# Substitutions in a minibinder against a UTRA domain-containing protein

The target is a UTRA domain-containing protein from *Enterococcus innesii*.

Target sequence: MSKKISFPVGERVYLVKRLRIINGKAMMSDTSYFKKSIVKGLNEKIIAGSIYDHIKQNLDFKIAASKSIMKVESAKDSDFKELALGKNNCVGILENAVYNDMGKLFEYTTIRYIPNEYALISFDQT

Starting binder: VFVDDDDDDRLSDLLRSLYERLRSSSSASSDGVYILYILVEASINDDGVDIRYEVYMSIRRIR

This is the structural model for those sequences.
């Protein structure tokens, strides 16, 4: 029974979980799933650097599209465990699904933010 | 298939463990920017994500 993303049952994935701590406070955490059959060869060096540089330089597919959802939800138990929420009762969420040039979903990432750090900042030049 | 977050508790415990190591090793200099990393291999099940094994856990300072 699926609750969050559409990967087939039996799919092998790399799961990368990261927690960003700024001046002793955990401000955001992300959970990324990468299809192992597509994003091959992830290791500690690559996840500490740029996974996308690894894809572009070493793998023979192209990133074609992404779908992003931004939302706010009530904090769950793991959020209080992981993040410096203080008195906040909610988290900001960014969900991102990324597809290659064959139309295949190869990455699903959720990022959970303390509210003070949840912002979209864009700079557009024409 | 919709991936269940139930495995977050195990990963959250691992992150807490890493965080405690950070605090004990850098207590005099909690300033800065750190990223705690967990890499695991897993497979998708009917109920969510079945973690196969932990591959890597690390703490990095990036300022």
């Amino acid at each position: 029974m699926s609750k969050k993303i559409s990967f087939p049952v039996g799919e092998r994935v790399y799961l990368v979980k990261r927690l960003r701590i700024i001046n002793g406070k955990a401000m955001m955490s992300d959970t990324s799933y990468f299809k192992k059959s597509i994003v091959k060869g992830l290791n500690e060096k690559i996840i500490a650097g740029s996974i996308y540089d690894h894809i572009k330089q070493n793998l023979d597919f192209k990133i074609a599209a992404s779908k992003s959802i931004m939302k706010v939800e009530s904090a769950k138990d793991s959020d209080f465990k992981e993040l410096a929420l203080g008195k906040n009762n909610c988290v900001g969420i960014l969900e991102n699904a990324v597809y290659n040039d064959m139309g295949k979903l190869f990455e699903y990432t959720t990022i959970r933010y303390i509210p003070n750090e949840y912002a979209l900042i864009s700079f557009d030049q024409t | 298939v919709f991936v269940d977050d139930d495995d977050d508790d195990r990963l959250s415990d691992l992150l807490r463990s890493l965080y405690e190591r950070l605090r004990s090793s850098s207590s005099a200099s909690s300033d800065g920017v750190y990223i705690l990393y967990i890499l695991v291999e897993a497979s998708i099940n009917d109920d969510g994500v079945d973690i196969r094994y932990e591959v890597y856990m690390s703490i990095r300072r990036i300022r």

Nothing here was measured: every structure and every effect on binding is a model's prediction.

## Step 1: Ile38 to Trp, Asp47 to Leu

Ile38, in the binder's first strand, pairs its backbone with target Lys17; the binder's loop residue Asp47 has no stable contact. Once both are changed, the binder is predicted to bind more loosely. The model cannot place it reliably, so contacts offer no explanation. The starting design remains the template, the sequence on which the next step builds.

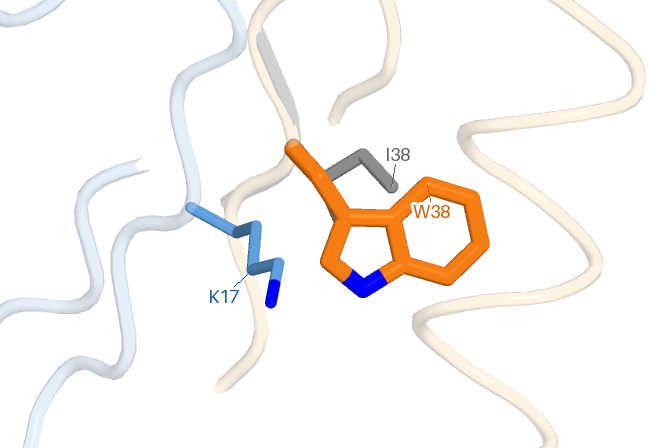
Ile38 to Trp near target Lys17, with the old side chain gray, the new one orange and target residues blue. These views use one predicted model apiece and draw its polar contacts as dashes; the discussion ignores those that don't recur across predictions.

## Step 2: Val1 to Leu, Phe2 to His

In the binder's tail, Val1 touches target Phe7 and Val9, while Phe2 lies along target Ser2 to Ile5. With these substitutions in place, predicted binding is about the same. Neither new residue holds a contact, suggesting that the tail contributes little. The template stays.

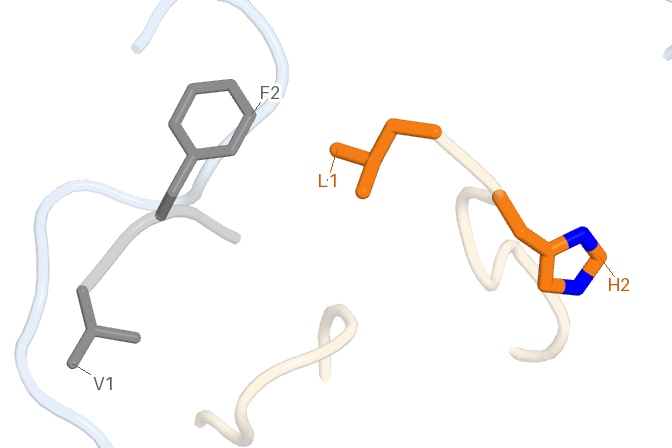
Val1 to Leu and Phe2 to His, with the old binder overlaid on the new pose and no target residue near enough to draw.

## Step 3: Tyr37 to Asp, Ser43 to Val

In the first strand, Tyr37 rests against target Arg18, Ile47 and Ala48, and Ser43 grazes target Glu11 and Arg12. The pair seems to help predicted binding. Asp37 forms a salt bridge with target Arg18, and Val43 meets target Gly10. Charge pairing and valine's preference for strands could both contribute. This variant becomes the template.

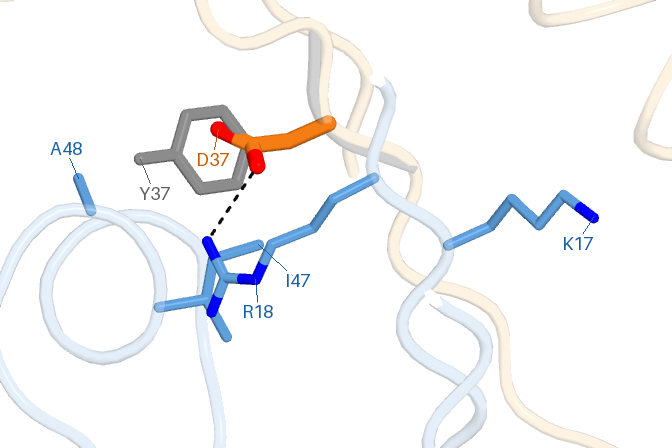
Tyr37 to Asp beside target Lys17, Arg18, Ile47 and Ala48.

## Step 4: Leu39 to Phe, Val40 to Arg

Further along that strand, Leu39 nestles among target Tyr14, Asn43 and Ile47, while Val40 pairs with and packs against target Leu15. As far as predicted binding goes, the change is detrimental. Phe39 additionally reaches target Val16 and Leu42, but Arg40 keeps only the backbone pairing. Lost nonpolar packing or crowding by the ring may be responsible. Neither is kept.

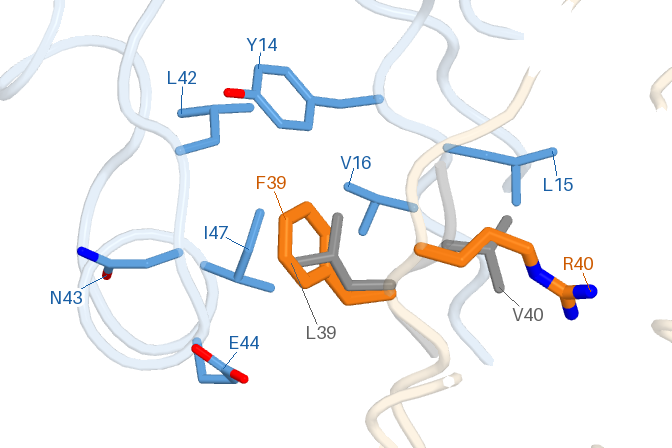
Leu39 to Phe and Val40 to Arg near target Tyr14, Leu15, Val16 and Ile47.

## Step 5: Val33 to Leu, Arg60 to Phe

Val33 touches target Ile22. Arg60, in the binder's second strand, packs against target Ala48 and hydrogen-bonds to its backbone, close to the like-charged target Arg18. The expected effect is weaker binding. Both packing contacts survive, but phenylalanine cannot make the hydrogen bond, which may outweigh any relief from repulsion. The template is unchanged.

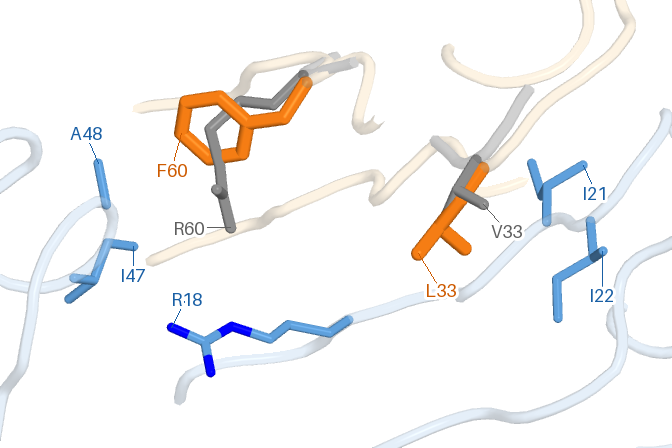
Arg60 to Phe and Val33 to Leu near target Arg18, Ile22 and Ala48.

## Step 6: Val40 to Trp, Tyr56 to Arg

Val40 sits against target Leu15, and the second strand's Tyr56 against target Glu44 and Ile47. Once these substitutions are made, the modelled binder holds on more loosely. Trp40 spans target Leu15 and Lys17, while Arg56 gains a salt bridge with target Glu44 but leaves Ile47. Binder Val49 loses target Leu15, perhaps displaced by the bulky tryptophan. Both are discarded.

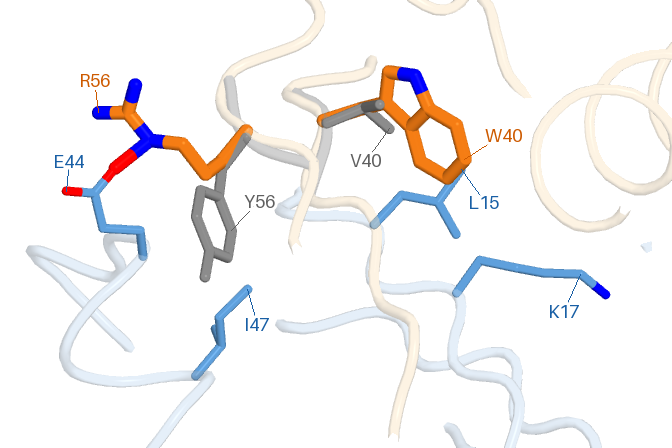
Val40 to Trp and Tyr56 to Arg with target Leu15, Lys17, Glu44 and Ile47.

## Step 7: Ser29 to Asn, Leu39 to Gln

The loop residue Ser29 brushes target Gly24; Leu39 contacts target Tyr14, Asn43 and Ile47. With the pair in place, computed binding is weaker than for the template. Asn29 has no lasting contact, and Gln39 touches only target Val16 and Ile47. A polar amide probably suits this largely nonpolar patch poorly. The template stands.

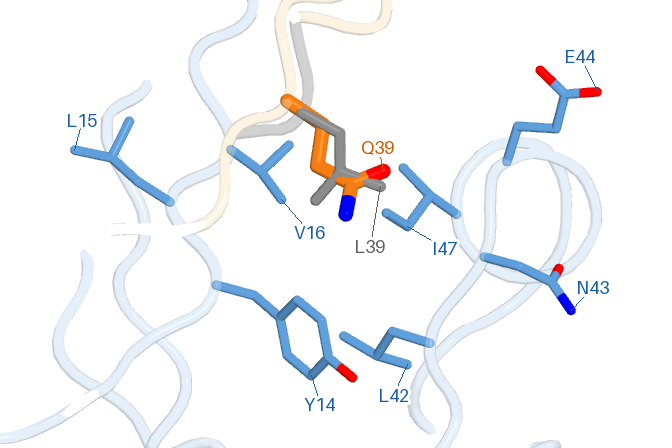
Leu39 to Gln among target Tyr14, Val16, Asn43 and Ile47.

## Step 8: Tyr34 to Ile, Asp37 to Tyr

Tyr34 pairs its backbone with target Ile21, and Asp37 forms the salt bridge to target Arg18. These substitutions seem to hurt predicted binding. Ile34 adds packing on target Ile21, and Tyr37 regains its original neighbours without the charge pair. This fits a preference for Asp37, although position 34 changes too. Neither carries forward.

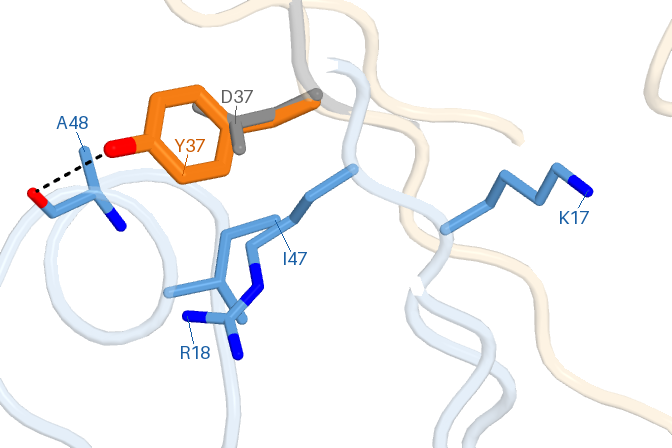
Asp37 to Tyr beside target Lys17, Arg18, Ile47 and Ala48.

## Step 9: Asp8 to Asn, Asp9 to Gln

In the binder's helix, Asp8 forms a salt bridge with target Lys76, while Asp9 has no regular partner. For predicted binding, the change is neutral. Asn8 loses the bridge and Gln9 only skims target Lys81, so that charge pair appears dispensable. The template is retained.

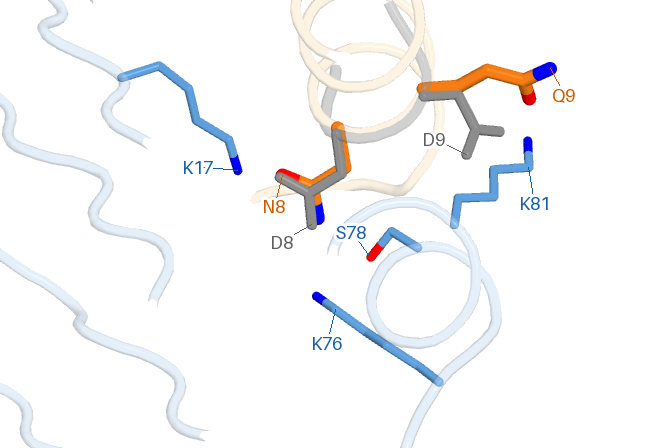
Asp8 to Asn and Asp9 to Gln near target Lys17, Lys76, Ser78 and Lys81.

## Step 10: Val43 to Gln, Arg60 to Gln

Val43 touches target Gly10, and Arg60 hydrogen-bonds to target Ala48. The likely effect, by the model, is weaker binding. Both glutamines preserve these contacts, and Gln43 adds a hydrogen bond to the backbone of target Gly10. Elsewhere, binder Ile44 loses target Tyr33 and binder Tyr56 loses target Ile47, but the cause of the decline is unclear. The variant is dropped.

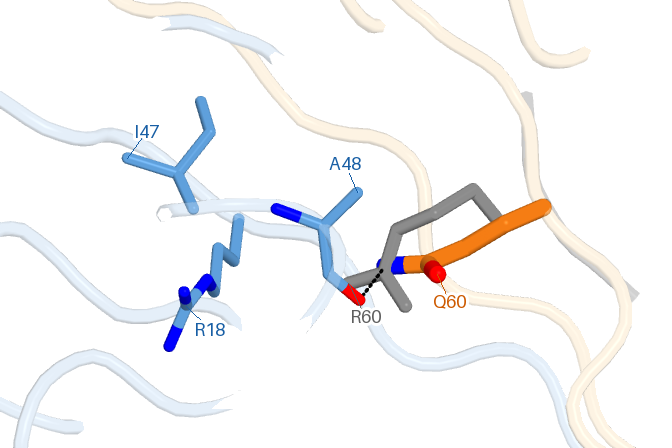
Arg60 to Gln near target Arg18, Ile47 and Ala48.

## Step 11: Ile35 to His, Asp37 to Gly, Ile38 to Phe

Ile35 and Asp37 both engage target Arg18, while Ile38 pairs with target Lys17. Once all three are replaced, the binder is expected to bind more loosely. His35 shifts to target Arg20 and Phe38 leans on target Lys17, but Gly37 gives up the salt bridge. Glycine's flexibility may also unsettle the strand. The template stays.

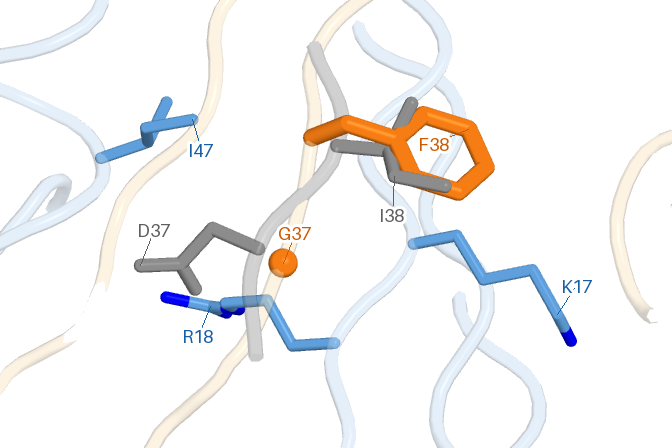
Ile38 to Phe and Asp37 to Gly with target Lys17, Arg18 and Ile47.

## Step 12: Asp5 to Ala, Ala42 to Phe

Asp5 in the tail has no persistent contact; Ala42 pairs its backbone with target Val13. With these substitutions in place, predicted binding is weaker. Ala5 reaches target Tyr33, and Phe42 covers target Val13, Leu15 and Tyr33. However, binder Val40 and Val49 lose their packing on target Leu15, and binder Ile44 loses target Tyr33. The ring may simply displace useful contacts. Neither substitution is kept.

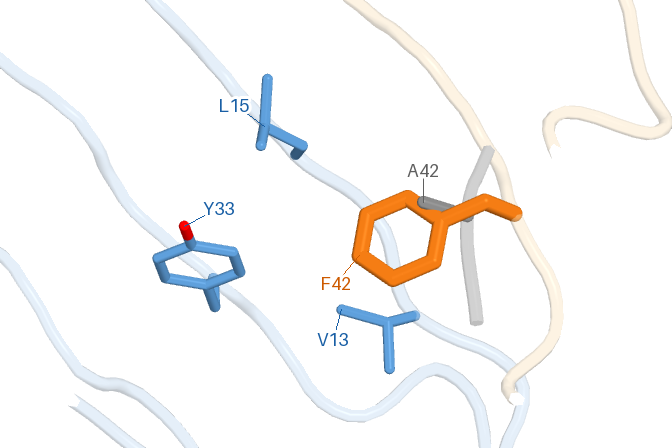
Ala42 to Phe against target Val13, Leu15 and Tyr33.

## Step 13: Asp8 to Glu, Tyr56 to Ser

Asp8 pairs with target Lys76, and Tyr56 lies against target Glu44 and Ile47. The substitutions appear to help modelled binding. The longer Glu8 keeps the salt bridge and adds a hydrogen bond to target Ser78. Ser56 touches only target Glu44, while binder Asp37 now reaches target Ile47, possibly using the vacated room. Both join the template.

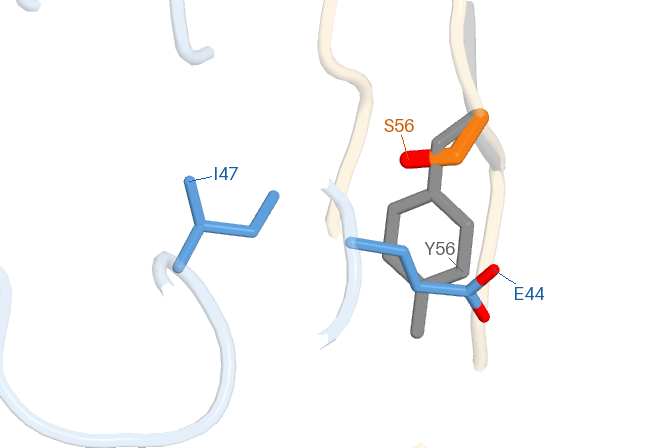
Tyr56 to Ser near target Glu44 and Ile47.

## Step 14: Leu36 to Asp, Leu39 to Ala, Glu41 to Asp

Leu36 packs against target Leu19 and Ile21, Leu39 against target Tyr14, Asn43 and Ile47, and Glu41 touches target Tyr14 and forms a salt bridge with target Lys36. For predicted binding, this set is strongly detrimental. No reliable complex emerges. Plausibly, removing two nonpolar anchors and shortening the acid strips too much from the central strand. The template is unchanged.

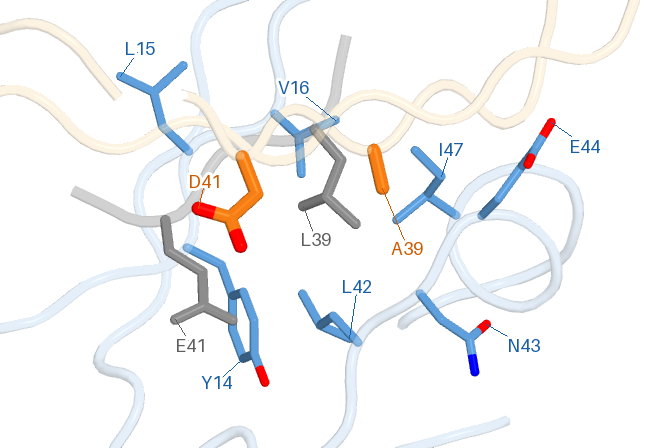
Leu39 to Ala and Glu41 to Asp, overlaid on the earlier pose near target Tyr14, Asn43 and Ile47.

## Step 15: Ser30 to Val, Ile44 to Val

The loop residue Ser30 makes a backbone hydrogen bond with target Gly24. Ile44, late in the first strand, sits among target Phe7, Pro8, Val9, Glu11, Val13 and Tyr33. The expected effect is neither stronger nor weaker binding. Val30 keeps the backbone bond, and Val44 loses only target Tyr33, so a smaller branched side chain seems tolerable. The template stays.

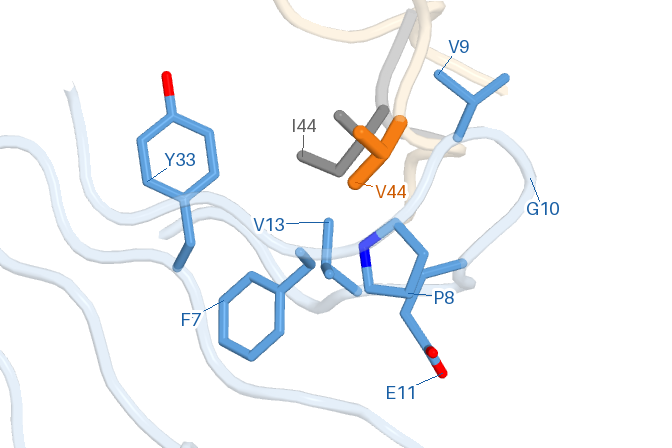
Ile44 to Val among target Phe7, Pro8, Val9, Val13 and Tyr33.

## Step 16: Ser30 to Val, Ile35 to Asp, Asn45 to Arg

Ser30 bonds to target Gly24, Ile35 rests on target Arg18, and the loop residue Asn45 grazes target Val9. Once these substitutions are made, the binder is predicted to bind more tightly. Asp35 retains target Arg18 and forms a salt bridge with target Arg20. Val30 adds packing on target Gly24, while Arg45 remains peripheral. A second acid facing the arginines is a plausible reason, though it is not tested alone. All three enter the template.

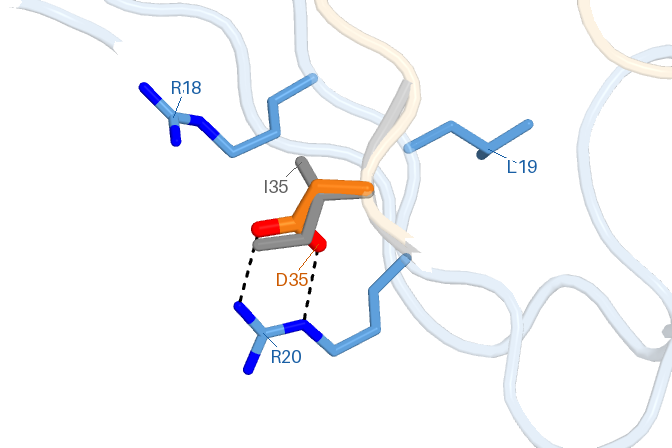
Ile35 to Asp beside target Arg18, Leu19 and Arg20.

## Step 17: Ser12 to Leu, Tyr53 to Arg

Ser12, in the helix, hydrogen-bonds to target Glu82; Tyr53, in the second strand, has no stable target contact. With the pair in place, computed binding is stronger. Leu12 trades the hydrogen bond for packing against target Lys81, and Arg53 still has no partner. Leucine may suit both the helix and the lysine's nonpolar stem, but either substitution could contribute. Both carry forward.

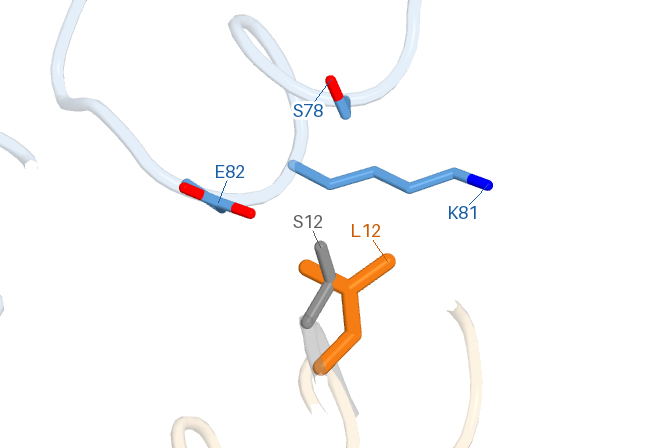
Ser12 to Leu near target Ser78, Lys81 and Glu82.

## Step 18: Val1 to Leu, Val40 to Ala

Val1 now has no steady contact, while Val40 pairs with and packs against target Leu15. The change seems to hurt predicted binding severely. The binder shifts, neither new residue holds a contact, and binder Leu11, Leu12 and Leu39 lose packing. Since Leu1 appeared harmless in step 2, Ala40 is the likelier cause. The variant is set aside.

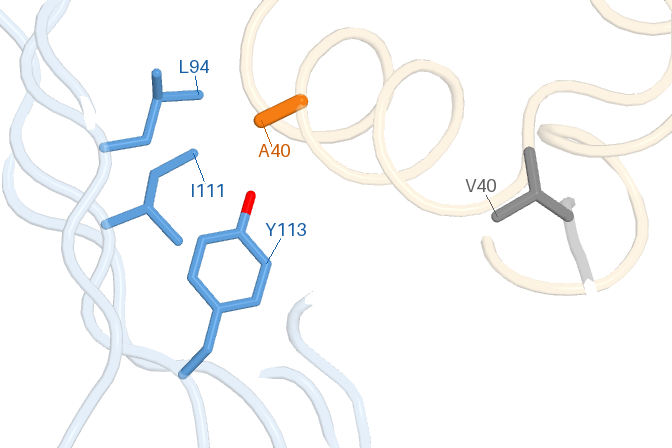
Val40 to Ala, with the old binder overlaid on the new pose, near target Leu94, Ile111 and Tyr113.

## What the target asks of a binder

The best design is the template from step 17, predicted to bind far better than the start. It carries Glu8, Leu12, Val30, Asp35, Asp37, Val43, Arg45, Arg53 and Ser56.

Final binder: VFVDDDDEDRLLDLLRSLYERLRSSSSASVDGVYDLDILVEAVIRDDGVDIRREVSMSIRRIR

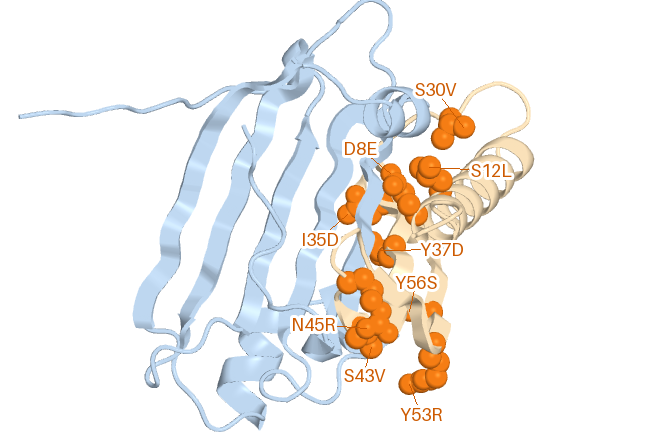
The final complex, with the target pale blue, the binder pale orange and changed side chains as orange spheres.

The predictions favor a binder strand, roughly residues 33 to 44, that pairs its backbone along the target's strand from Gly10 to Ile21. Its anchors are moderately sized nonpolar side chains: Leu36 on target Leu19 and Ile21, Leu39 by target Tyr14 and Ile47, Val40 on target Leu15, and Ile or Val at 44 by target Phe7 and Val13. Acids suit the positions facing positive charges: Asp35 for target Arg20, Asp37 for target Arg18 and Glu41 for target Lys36. The binder's helix adds packing through Leu11, Leu12, Leu15, Tyr19 and Leu22, while its first two residues seem to matter little.

The predictions argue against large rings at binder positions 38, 39, 40 and 42, against shrinking the anchors at 39 and 40 or making them polar, and against replacing Asp37 or Arg60. Because substitutions always come in groups, these preferences are inferences. Extra contacts alone are a poor guide, since a larger side chain can gain them while its neighbours lose theirs.